# A nanobody against a PASTA domain

Let's begin with a tryptophan. It sits in a helix of our target, a PASTA domain-containing protein from Actinomycetota, and offers a broad aromatic face at a site that also takes in strands and loops.

Here is the target: MANTRVHRLISDGPPIRTWVMPDLGGLGRQRAESWVEDSGFRVTVRQVRITGRPAGTVVGQLPLAGYPIRSNDIVELTVAR

And here is the starting nanobody: QVQLVESGGGLVQAGGSLRLSCAASGRSISNYTVGWFRQAPGKERDIVAAINSSGSTTYYADSVKGRFTISRDNAKNTVYLQMNSLKPEDTAVYYCNAVTLDKGTGRLYQSWGQGTQVTVSS

Residues are numbered sequentially along each chain, with no antibody scheme, so our tryptophan is Trp35. Every structure here is predicted, and every verdict on binding is computed from those structures rather than measured.

## CDR3 near the helix

We start with G106K, at a CDR3 glycine that only grazes the target's Leu27, Arg31 and Trp35. After this change, the binder is predicted to hold on far more loosely than the starting design. The lysine lies against Arg31, while the binder's Val99 and Lys103 lose contacts. Neighboring positive charges may be the trouble, or the loop may need glycine's flexibility.

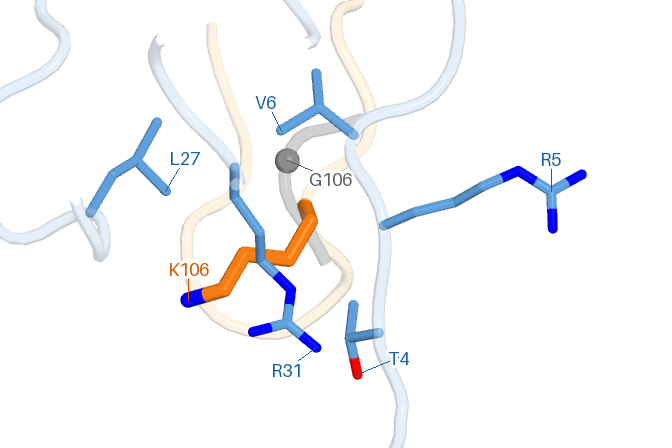
G106K, with the old residue gray, the new one orange, and target residues, including Leu27 and Arg31, blue. Each close-up shows one of several predicted models, with close polar atoms joined by dashes; the text follows the consensus of the predictions, so the two can differ.

Next is V99P+D102N, where the valine rests on the target's Pro22 and the aspartate brushes Leu27. Predicted binding is greatly diminished. Neither new residue keeps a steady contact, and the binder's Leu108 forms backbone hydrogen bonds with the target's Arg8 and Ile10. The loop seems to rearrange, though we can't blame either change alone.

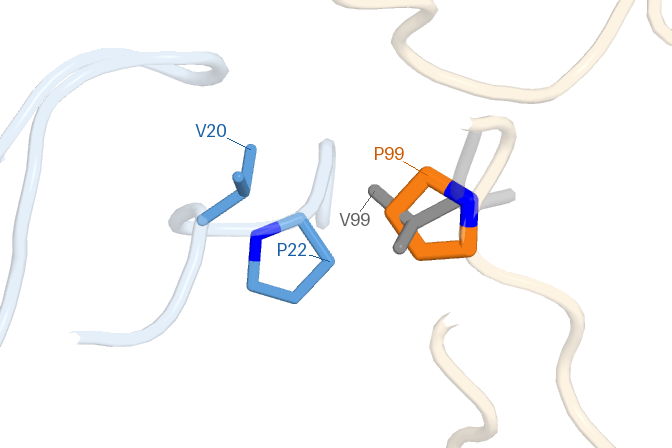
V99P beside the target's Val20 and Pro22.

## CDR2 and the far end of CDR3

A50Q replaces a CDR2 alanine nestled against the target's Val20 and Gly66. This binder is expected to stick far worse than the starting design, which is still the current lead. No reliable bound arrangement emerges, perhaps because glutamine has too little room.

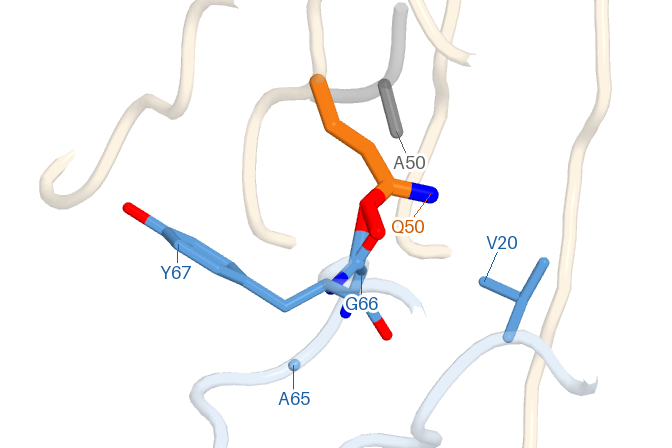
A50Q with the target's Val20, Ala65, Gly66 and Tyr67.

Back in CDR3, L108F alters a leucine touching the target's Leu9 and Pro22. The result is a weaker predicted binder than the current lead. The ring adds contacts with Leu24 and Trp35, but the binder's Asp46 and Lys103 lose hydrogen bonds. Accommodating it may shift the rest of the interface.

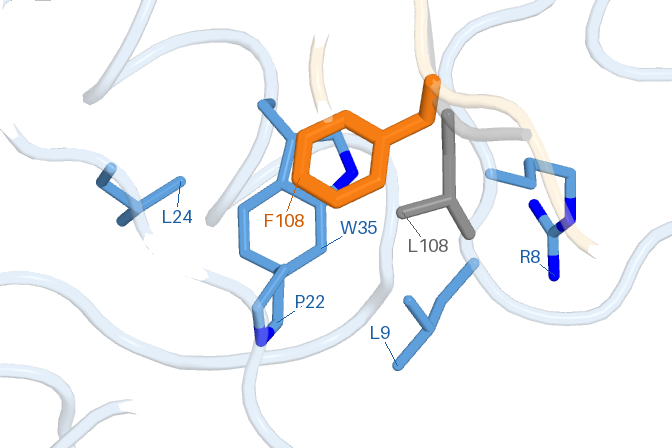
L108F among the target's Leu9, Pro22, Leu24 and Trp35.

Now take G35E+T57H. The binder's Gly35, in CDR1, skims the target's Val20, while Thr57, in CDR2, leans on the target's Leu64 and Tyr67. Predicted binding goes sharply down. The complex is too uncertain to read, and either a buried charge or the bulkier histidine could be responsible.

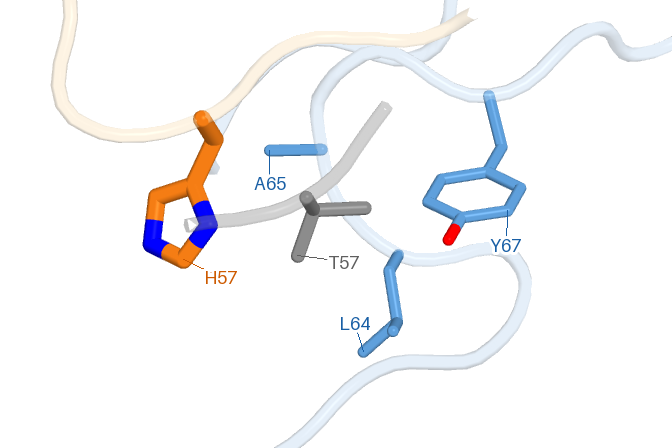
T57H near the target's Leu64, Ala65 and Tyr67.

## Around the target's Arg31 and Trp35

G104D changes a CDR3 glycine that scarcely reaches the target's Arg31. Computed affinity turns out higher, and this design becomes the current lead. Asp104 hydrogen-bonds to Arg31 through its own backbone. Its negative side chain may also suit the arginine's neighborhood, although no salt bridge appears.

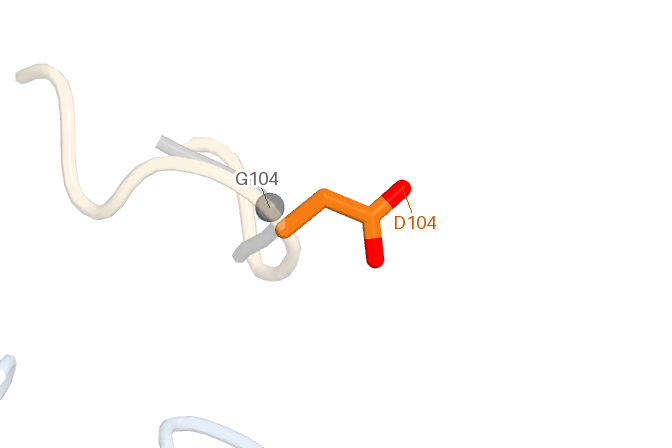
G104D, with no target residue close enough to be drawn.

L108I reshapes the leucine that now rests on the target's Pro22. Afterward, the modelled grip is far looser than the current lead's. Isoleucine keeps Pro22 and adds Trp35, yet the framework's Glu44 and Arg45 lose their packing against the target's Arg17, Pro14 and Ile16. The local contacts don't explain so large a drop.

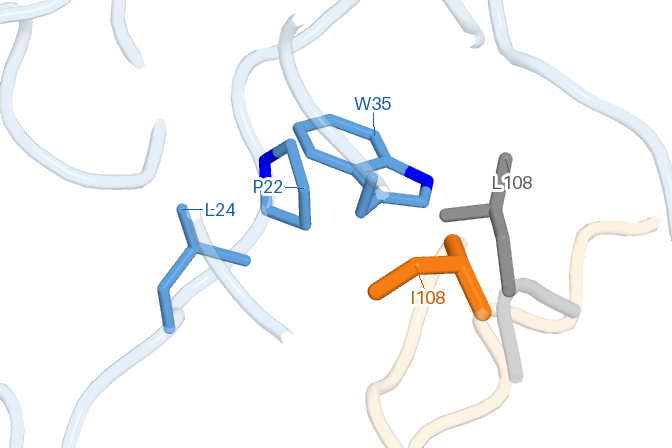
L108I beside the target's Pro22, Leu24 and Trp35.

## The faces around the target's Val20 and Tyr67

Consider T33N+V99R, where CDR1's Thr33 touches the target's Val20 and CDR3's Val99 touches its Pro22. The pair greatly diminishes predicted binding, leaving no trustworthy placement. A long, charged arginine seems ill suited to this nonpolar patch, but the step doesn't isolate it.

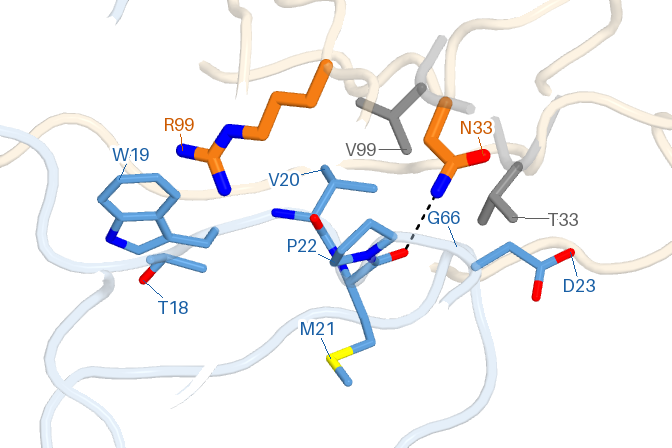
T33N+V99R with target residues including Val20, Pro22 and Asp23.

T57K takes us back to the threonine on the target's Leu64 and Tyr67. The binder bearing it is predicted to stick far worse than the current lead. Lysine only grazes Leu64, and the binder's Ala50, Asn52 and Thr105 lose contacts too. A compact side chain probably fits this surface better than a long, charged one.

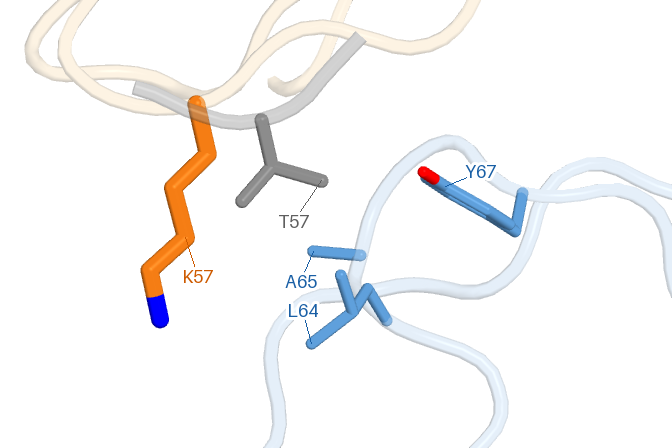
T57K near the target's Leu64, Ala65 and Tyr67.

T33Q replaces the CDR1 threonine that sits on the target's Val20. We get a stronger predicted binder, and we carry it forward. Glutamine lies against the target's Pro22, Ala65 and Gly66 and hydrogen-bonds to the backbone of Asp23. The binder's Lys103 gains a salt bridge to that aspartate, though Ala50 and Asn52 lose packing. Glutamine's length plausibly lets it cover nonpolar surface while bringing its amide to a backbone partner.

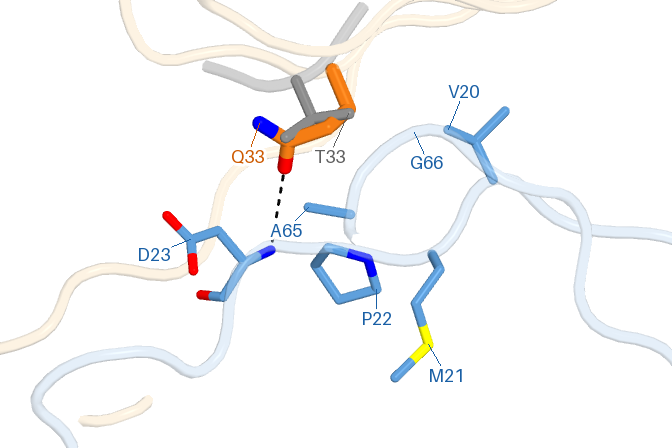
T33Q among the target's Val20, Pro22, Asp23, Ala65 and Gly66.

## The rim and the center

Q110E changes a CDR3 glutamine with no lasting target contact. Predicted binding stays about flat, so we keep the current lead. Glutamate just brushes the target's Trp19, and despite some added packing elsewhere, this position seems peripheral.

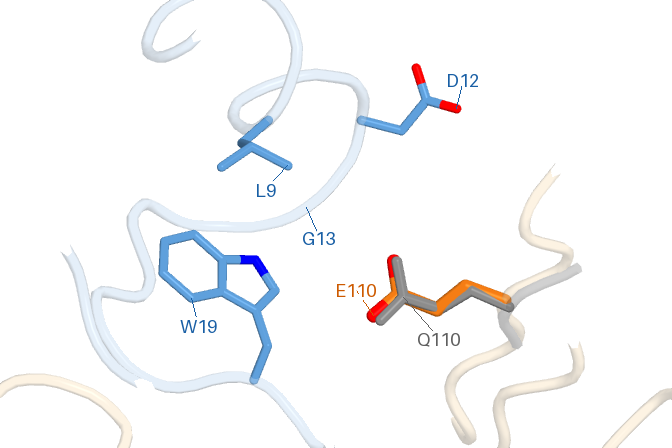
Q110E with the target's Leu9, Asp12, Gly13 and Trp19.

In N52F+L108F, the CDR2 asparagine lightly touches the target's Ala65 and Gly66, and the leucine now meets both Pro22 and Trp35. Computed affinity comes out far lower, with no dependable structure for the complex. L108F is already unfavorable alone in an earlier lead, so we can't tell what the ring at 52 contributes.

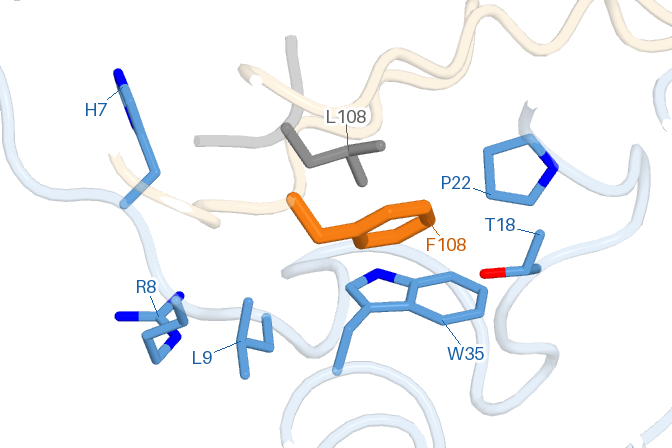
L108F with target residues including Leu9, Pro22 and Trp35.

Q33Y+T57N replaces the glutamine bonded to the target's Asp23 backbone and the threonine on its Tyr67. After these changes, the binder is expected to hold on far more loosely, and it can't be placed with confidence. Tyrosine may be unable to reproduce glutamine's hydrogen bond, but the change at 57 could matter as much.

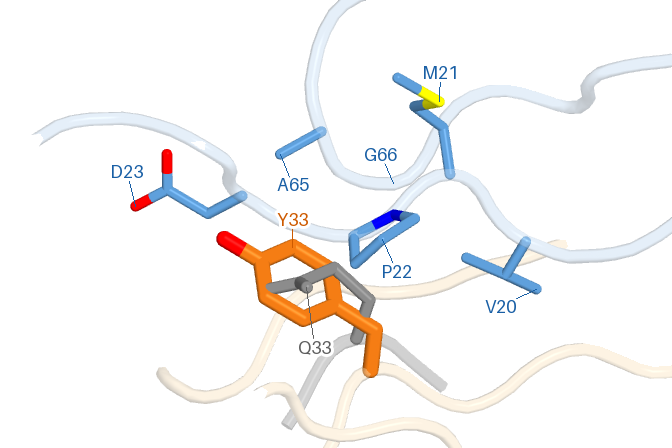
Q33Y near the target's Pro22, Asp23, Ala65 and Gly66.

## From the target's Trp35 to Gly66

Now we examine L108T, again at the leucine on the target's Pro22 and Trp35. Predicted binding is essentially unaffected, and leucine stays. Threonine keeps both contacts, so a large side chain seems unnecessary. It also branches near the backbone as isoleucine does, so branching alone is unlikely to explain L108I, though that step starts from a different lead.

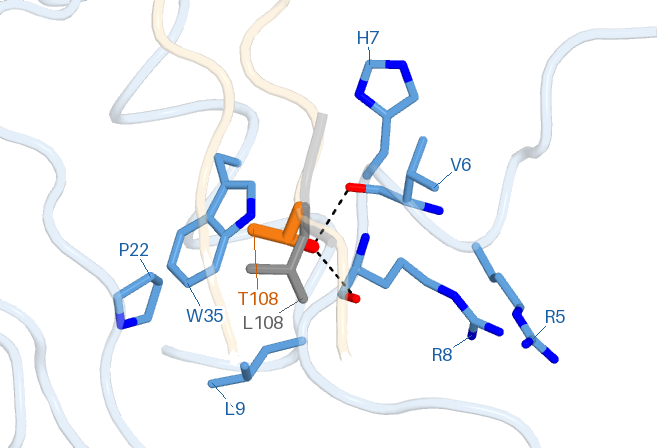
L108T with target residues including Pro22 and Trp35.

A50G+L101M trims an alanine that now only skims the target's Val20 and Gly66, and replaces a CDR3 leucine lying on its Leu27 and Trp35. This binder is predicted to stick better, and it becomes the current lead. Methionine keeps the leucine's partners and adds Pro22, while the binder's Asn52 regains the target's Ala65. A flexible methionine may fill the hydrophobic patch, and glycine may let CDR2 settle, but we can't divide the credit.

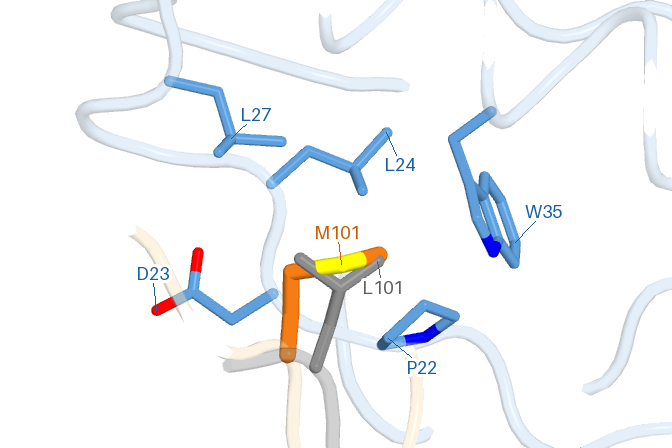
L101M among the target's Pro22, Leu24, Leu27 and Trp35.

G50L+T105E alters that new glycine, which grazes the target's Gly66, and a CDR3 threonine in faint contact with its Arg31. Predicted binding falls steeply, and no credible complex emerges. Crowding at 50 would agree with A50Q, although the glutamate may contribute.

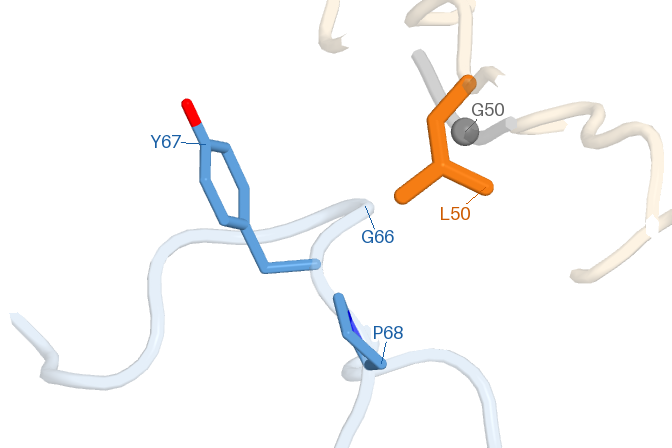
G50L beside the target's Gly66, Tyr67 and Pro68.

## The whole interface

The best design carries T33Q+A50G+L101M+G104D. Its interface is modelled with confidence, and its predicted binding is far better than the starting design's.

Here is its sequence: QVQLVESGGGLVQAGGSLRLSCAASGRSISNYQVGWFRQAPGKERDIVAGINSSGSTTYYADSVKGRFTISRDNAKNTVYLQMNSLKPEDTAVYYCNAVTMDKDTGRLYQSWGQGTQVTVSS

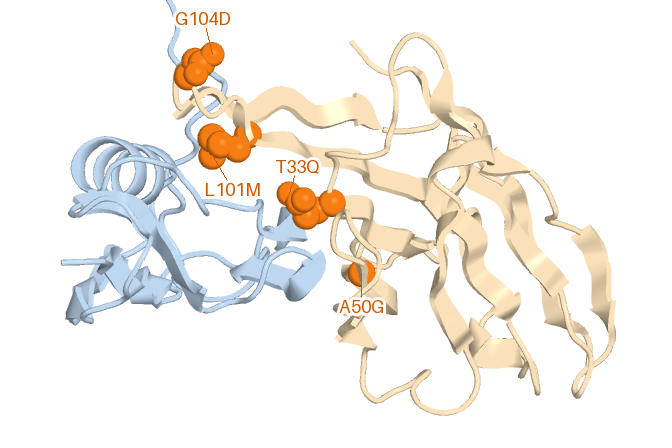
The final complex, with the target pale blue, the binder pale orange, and side chains that differ from the start as orange spheres.

So what does this target want? The predictions favor nonpolar cover for its Val20, Pro22, Leu27 and Trp35, supplied by the binder's Val99, Met101 and Leu108, with threonine tolerated at 108. Alongside that patch, they favor glutamine at 33 and lysine at 103 to engage the target's Asp23, and aspartate at 104 near its Arg31.

In CDR2, they favor a tiny residue at 50 and threonine at 57. The binder's Phe37, Asp46, Ile47 and Tyr59 complete the interface, though no step tests them.

And the predictions argue against bulk at 50, lysine at 57 or 106, and phenylalanine or isoleucine at 108. Reaching our tryptophan seems to be worth little if the rest of the interface loosens along the way.